# A minibinder against a Type VII secretion protein

The binder covers a long, largely hydrophobic surface on the helices of a Type VII secretion protein from Oscillospiraceae, along with a loop near that protein's N-terminus. It has 76 residues, arranged as two helices joined by a loop.

Target sequence: MANTTELFINPEAVRALANQFQALANRMNNTLMGISSEIASTESTYQAQSATDMREKFEEVKQKIEQFVEYLRKVATYLVQNVADPADVVDQIASQNVASISKPQ

Starting binder: MSEKEVKKLLKSFVEKLAKKLDKVYLDEKKNILKELKKVSVNPKKPSESAKIIKKIVKKVEKNPYKNLDELLKIVD

Predicted starting complex, target first:
Amino acid sequence: MANTTELFINPEAVRALANQFQALANRMNNTLMGISSEIASTESTYQAQSATDMREKFEEVKQKIEQFVEYLRKVATYLVQNVADPADVVDQIASQNVASISKPQ
Amino acid sequence: MSEKEVKKLLKSFVEKLAKKLDKVYLDEKKNILKELKKVSVNPKKPSESAKIIKKIVKKVEKNPYKNLDELLKIVD
Repeated sequence: MANTTELFINPEAVRALANQFQALANRMNNTLMGISSEIASTESTYQAQSATDMREKFEEVKQKIEQFVEYLRKVATYLVQNVADPADVVDQIASQNVASISKPQ
Repeated sequence: MSEKEVKKLLKSFVEKLAKKLDKVYLDEKKNILKELKKVSVNPKKPSESAKIIKKIVKKVEKNPYKNLDELLKIVD
């Protein structure tokens, strides 16, 4: 039942999935940085108080996106550490046991 | 630039950001779903690990639009 070796998970497929979450996080972060640079390039056209207000409002937007980016990266780390790594250990132990039994001395 | 023009410019930048993020998410969602299919060999009897992974992917699918909508509210 639940105590058999986990043979239905491919650890390499789980790692590839984790890489896709990192790719999403990276692209979202790069998009955010690009817009941040565009906003920064316009600041010389503002009155000082308007520049401060704009920076504060956009910083709030930026923090929301960064929180989601960080969440995606934590998902990727979770997949590796709690799914792929344990599945590799189980597969490696099973392979070692078969090799020990099958090898004549 | 006047205060009114600066607020209008900020709103346009946030709208541009939201549109770009939506496109990024839709593009990468296809890749995520493609890789998810490869994780479990027998989808009729998924392992506990496969169930956890599926829940995580579903959670990611729900969150991006809510966060982007919240971004637009900040600048209004």

Every structure and binding outcome here is computed, not measured. Each mutant is made from, and compared with, the best design so far, called the reference. Replacements are always in the binder.

## The first helix and the connecting loop

Binding to the target under Lys16 to His is predicted to be preserved. In the first helix, Lys16 rests against target Ile35 and forms a salt bridge with target Glu38. Histidine keeps the Ile35 contact but not the bridge, so that charge pair appears dispensable.

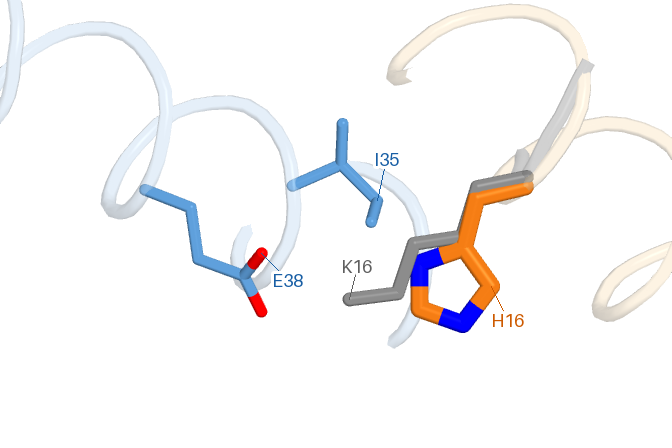
Lys16 to His beside target Ile35 and Glu38, with the old side chain gray, the new one orange and the target's residues blue. Throughout, dashed lines are the polar contacts of just the one model drawn; some don't hold up in repeat predictions, and the text doesn't count them.

The way I read the prediction, Phe13 to Leu is a non-event for binding. The ring, one turn earlier in the helix, spans target Ile35, Glu38, Ile39, Thr42 and Met54. Leucine reaches only Glu38 and Ile39, yet this smaller hydrophobic side chain seems to be enough.

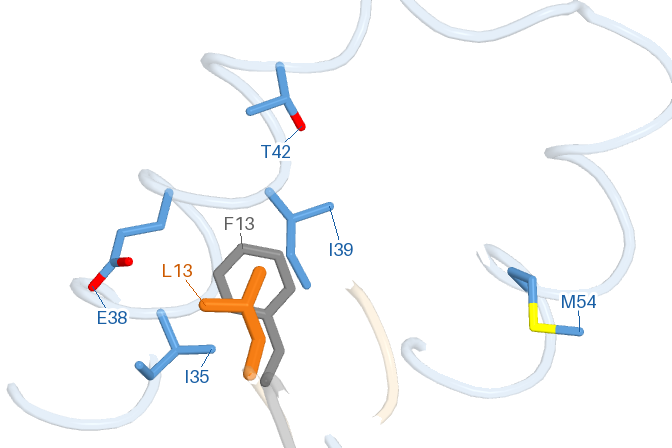
Phe13 to Leu, with target Ile35, Glu38, Ile39, Thr42 and Met54.

The predicted verdict on Val41 to Ile, in the connecting loop, is steady binding. Both residues touch target Phe8 and make a backbone hydrogen bond with it. Isoleucine also reaches target Ile9, to no evident benefit.

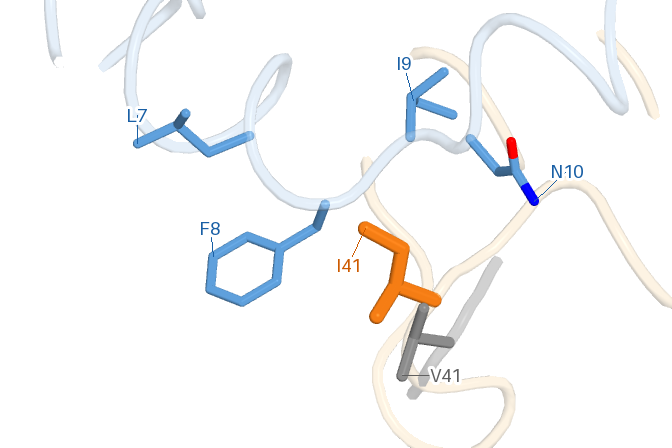
Val41 to Ile, with target Leu7, Phe8, Ile9 and Asn10.

The mutant combining Leu17 to Asn with Val24 to Tyr is expected to bind far less tightly than the reference. Leu17 normally sits among target Thr31, Leu32, Ile35, Phe58 and Ile65, while Val24 lies against target Arg27. The mutant cannot be placed on the target with confidence, so its contacts are unknown. A polar amide in a greasy pocket is a plausible cause, but the tyrosine may also contribute.

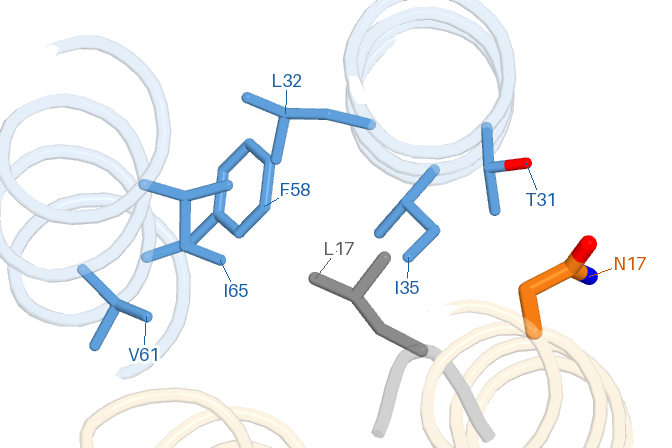
Leu17 to Asn, with target Thr31, Leu32, Ile35, Phe58, Val61 and Ile65.

Our model suggests that Leu17 to Phe greatly hinders recognition of the target. The ring keeps most of leucine's partners but loses target Phe58, and the binder's Met1 and Val6 come away from target Thr45 and Ser50, respectively. These changes alone hardly explain so large a loss. I infer that the pocket selects for shape as well as hydrophobicity.

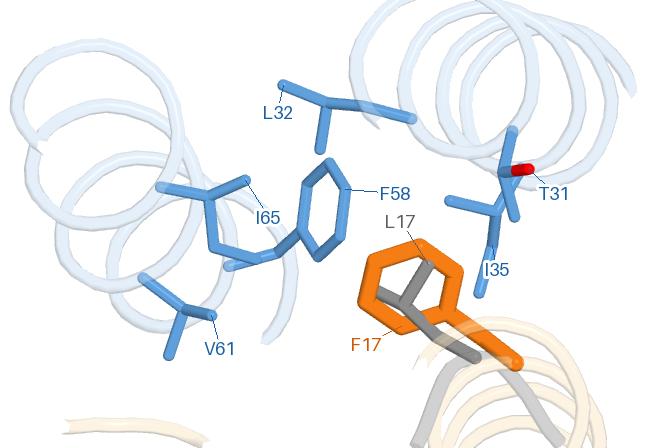
Leu17 to Phe, with target Thr31, Leu32, Ile35, Phe58, Val61 and Ile65.

## The second helix and its neighbors

With Val41 to Pro and Ile53 to Trp together, the modelled interaction is severely undermined. Proline has no amide hydrogen to donate, and position 41 loses both its backbone bond and its packing with target Phe8. In the second helix, Ile53 meets target Val14, Leu79 and Val83, whereas the bulky tryptophan retains only Val14. The backbone bond from binder Val39 to target Asn10 also disappears. Either replacement could be responsible.

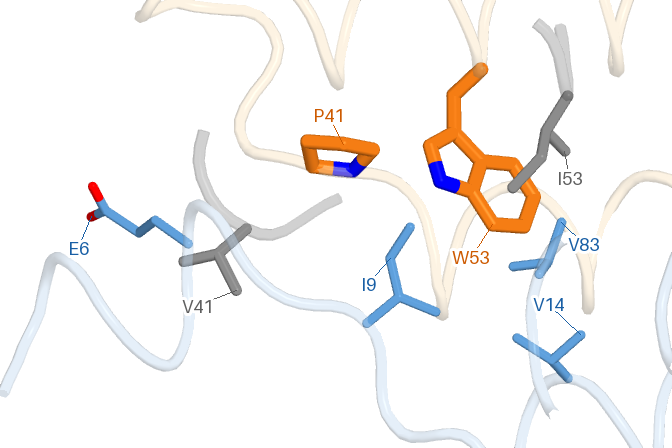
Ile53 to Trp and Val41 to Pro, with the old binder laid onto the new pose and target Glu6, Ile9, Val14 and Val83 drawn.

Under Leu71 to Val, predicted binding holds level. Near the end of the second helix, leucine touches target Val61, Lys64 and Ile65. The shorter valine gives up Ile65, a contact that seems to matter little.

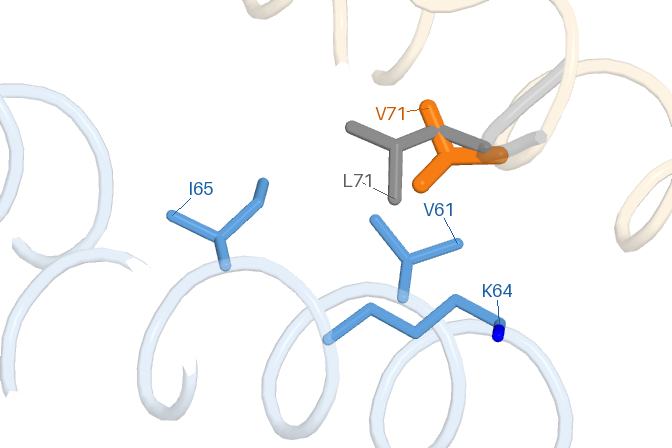
Leu71 to Val, with target Val61, Lys64 and Ile65.

As I see it, Tyr25 to Phe with Lys38 to Phe makes no real difference to computed binding. Both lie in the first helix. Without its hydroxyl, the ring at 25 keeps target Leu24 and adds Met28 and Phe68, while position 38 only grazes target Asn10 and Ala13 with either side chain. The extra hydrophobic contact does not bring a better outcome for the pair.

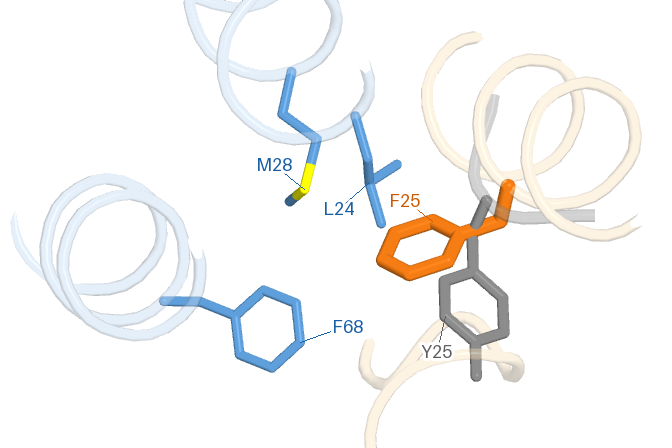
Tyr25 to Phe, with target Leu24, Met28 and Phe68.

For Ile53 to Val, the computed verdict is improved binding. Valine, one carbon smaller, keeps target Leu79 and Val83 and lets go of target Val14. Elsewhere, binder Tyr25 gains target Phe68, binder Val57 gains target Leu17, and binder Tyr65 gains target Met28, although binder Leu71 loses its packing. The smaller side chain may let the helices settle more favorably on the target. This mutant becomes the reference.

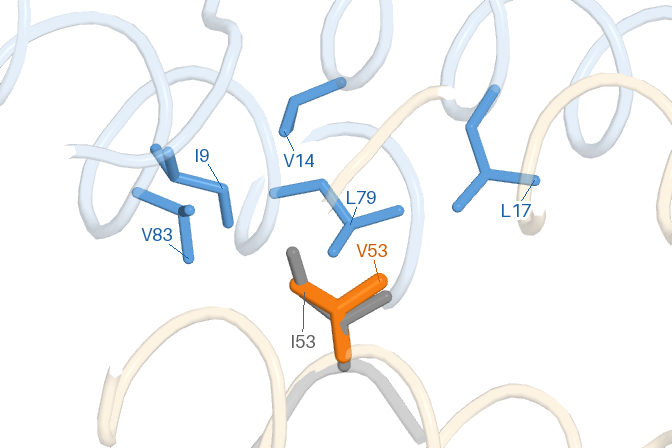
Ile53 to Val, with target Ile9, Val14, Leu17, Leu79 and Val83.

## Along the length of the interface

Carrying Leu21 to Ser and Ser47 to Leu, the next mutant is predicted to bind much less tightly than the reference. Leu21, midway along the first helix, contacts target Met28, Thr31 and Ile65, and serine keeps only Met28. In the loop, position 47 goes from brushing the target to lying against its Phe8 and Ile9. I suspect the lost hydrophobic bulk at 21, though the pair does not separate the two effects.

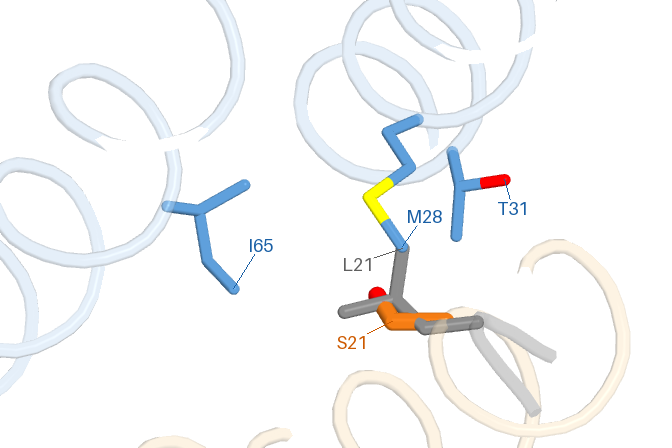
Leu21 to Ser, with target Met28, Thr31 and Ile65.

The model suggests that Asn31 to Lys does not affect recognition of the target. Either side chain at this first-helix position touches target Gln20. Lysine also brings a positive charge near target Arg27, but its flexibility and the surrounding water may soften the repulsion.

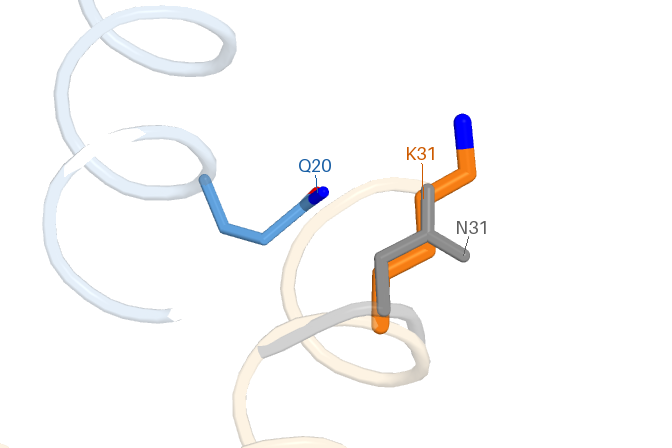
Asn31 to Lys, with target Gln20.

With Val6 to Ala, the predicted interaction is undisturbed. Near the start of the first helix, valine contacts target Tyr46 and Met54, whereas alanine touches Ser50 instead. Binder Met1 also loses its backbone bond to target Thr45. This end of the interface appears forgiving.

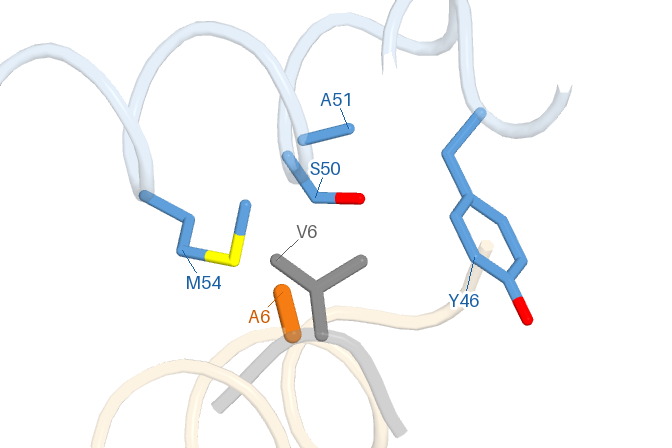
Val6 to Ala, with target Tyr46, Ser50, Ala51 and Met54.

Binding under Val60 to Ser plus Leu71 to Ala, both in the second helix, is predicted to be impaired. Val60 nestles among target Phe21, Tyr71 and Leu72, and serine retains only Phe21. Binder Leu71 makes only glancing contact in this reference, and alanine makes none that lasts. Binder Tyr25 and Tyr65 lose contacts too. A polar group in the aromatic patch at 60 seems the likelier cause, though it is not tested alone.

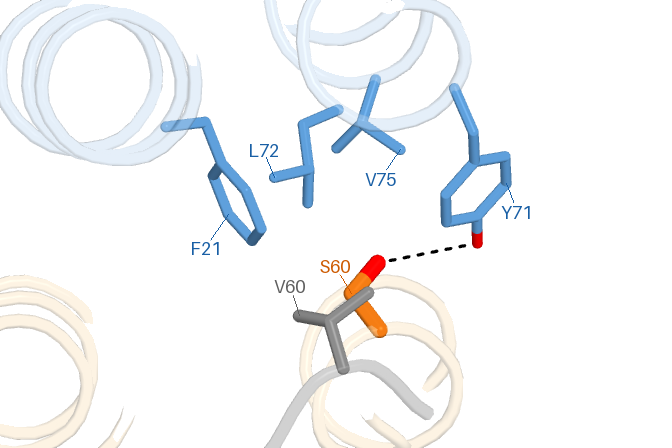
Val60 to Ser, with target Phe21, Tyr71, Leu72 and Val75.

My reading of the model is that Val39 to Met is a large loss for binding. At the end of the first helix, valine fits against target Ile9, Ala13 and Val14 while its backbone bonds to target Asn10. Methionine keeps only the Val14 contact, and binder Val53 and Val57 lose target Val83 and Leu17, respectively. The longer side chain probably cannot fit without pushing the backbones apart.

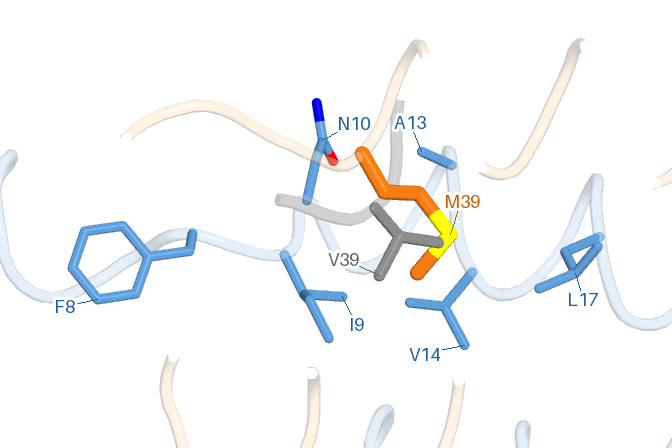
Val39 to Met, with target Phe8, Ile9, Asn10, Ala13, Val14 and Leu17.

## Around target Met28 and the polar rim

The predicted verdict for Glu3 to Lys together with Pro64 to Phe is improved binding. Near the binder's N-terminus, Glu3 has no lasting contact in the reference, and lysine only skims target Asp53. In the second helix, Pro64 touches target Phe68, while phenylalanine reaches both Phe68 and Met28, partners well suited to an aromatic ring. Binder Val60 and Asn63 also gain target Val75 and Tyr71, respectively, though some first-helix contacts are lost. The contacts point toward position 64, but this mutant alone cannot assign the credit. Both replacements carry forward into the new reference.

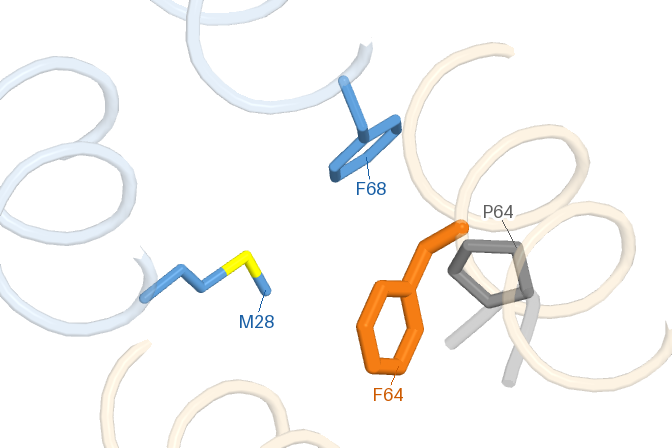
Pro64 to Phe, with target Met28 and Phe68.

Taken alone, the Glu28 to Asp mutant may well bind about as tightly as the reference, going by the prediction. The shorter acid in the first helix still touches target Leu24 and Arg27 and keeps the salt bridge to Arg27. Neighboring binder Asp27 loses its own bridge to that arginine without apparent cost.

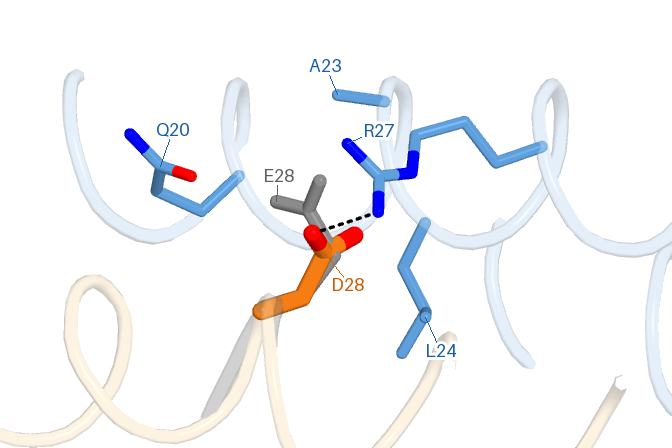
Glu28 to Asp, with target Gln20, Ala23, Leu24 and Arg27.

Our model indicates that Lys16 to Glu with Glu28 to Leu leaves recognition of the target about the same. Position 16 still touches target Ile35 but now sets a like charge beside target Glu38. Leucine at 28 trades the Arg27 salt bridge for hydrophobic contact with target Ala23, and keeps Leu24. Neither bridge looks essential, although the new packing could be offsetting a loss.

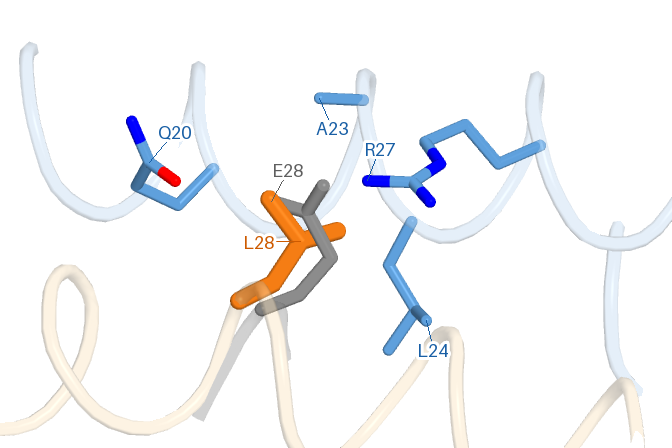
Glu28 to Leu, with target Gln20, Ala23, Leu24 and Arg27.

With Leu21 to Ala and Tyr25 to His, the computed interaction is undermined. Alanine, like serine earlier, keeps target Met28 but cannot reach Thr31 or Ile65. One turn along, Tyr25 lies against target Leu24 and Met28, which the smaller, more polar histidine only brushes. Both mutants that shrink Leu21 fare worse, which suggests its bulk matters, though each carries a second replacement.

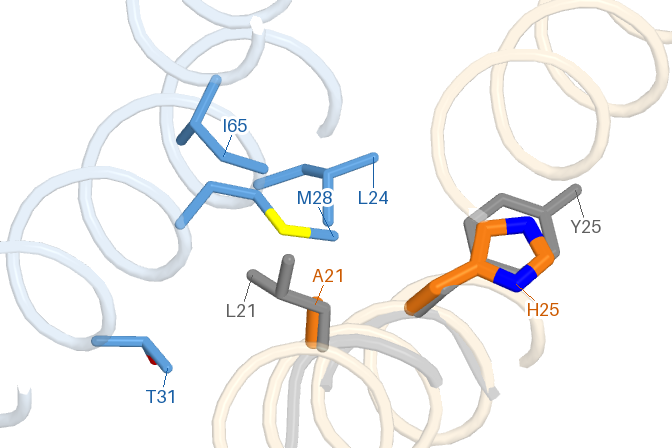
Leu21 to Ala and Tyr25 to His, with target Leu24, Met28, Thr31 and Ile65.

Binding under Lys3 to Glu is expected to be preserved. This restores the original acid, placing a like charge near target Asp53, while binder Met1 regains its backbone bond to target Thr45. Because Phe64 remains, the mutant separates the earlier pair: the predicted gain appears to come from Pro64 to Phe. The reference keeps Lys3.

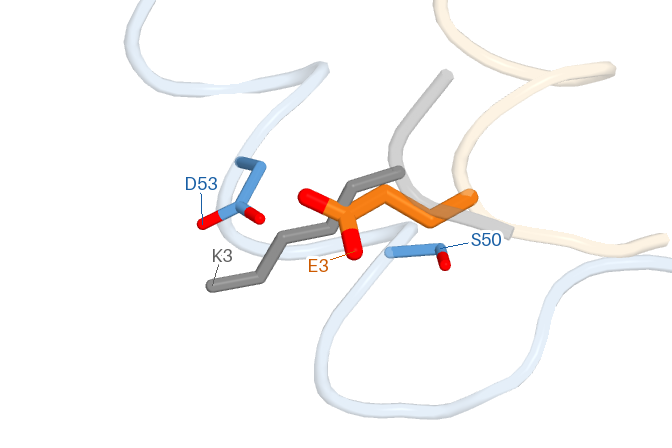
Lys3 to Glu, with target Ser50 and Asp53.

## The whole interface

The best design carries Glu3 to Lys, Ile53 to Val and Pro64 to Phe. It is predicted to bind far better than the starting binder, and its interface is modelled with confidence.

Final binder: MSKKEVKKLLKSFVEKLAKKLDKVYLDEKKNILKELKKVSVNPKKPSESAKIVKKIVKKVEKNFYKNLDELLKIVD

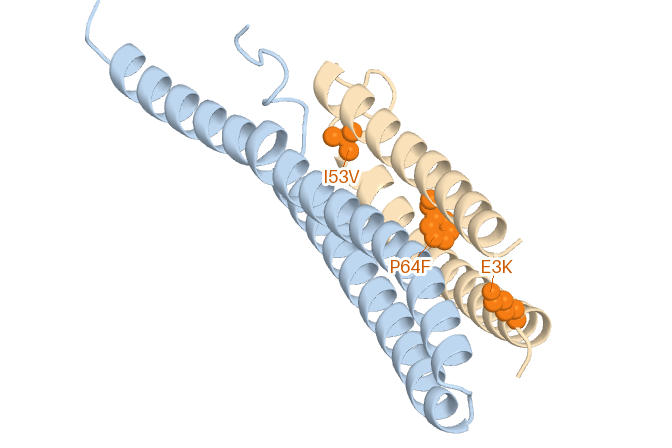
The final complex, with the target pale blue, the binder pale orange and the side chains that differ from the start as orange spheres.

The predictions favor hydrophobic side chains sized to their sites. On the binder's first helix, that means leucine at 17, facing target Thr31, Leu32 and Ile35, and a compact valine at 39, which keeps the backbone bond to target Asn10. On the second helix, they favor valine at 53, against target Leu79 and Val83, and phenylalanine at 64, over target Met28 and Phe68. Paired replacements give less certain support to leucine at 21, valine at 60, a tyrosine or phenylalanine ring at 25, and valine or isoleucine at 41 with its backbone bonded to target Phe8.

Binder positions 6, 13 and 71 tolerate somewhat smaller hydrophobic residues, and the charge changes tried at 3, 16, 28 and 31 make little predicted difference. The clearest things to avoid are phenylalanine at 17 and methionine at 39. The paired mutants also caution against proline at 41, tryptophan at 53, and small or polar side chains at 17, 21 and 60.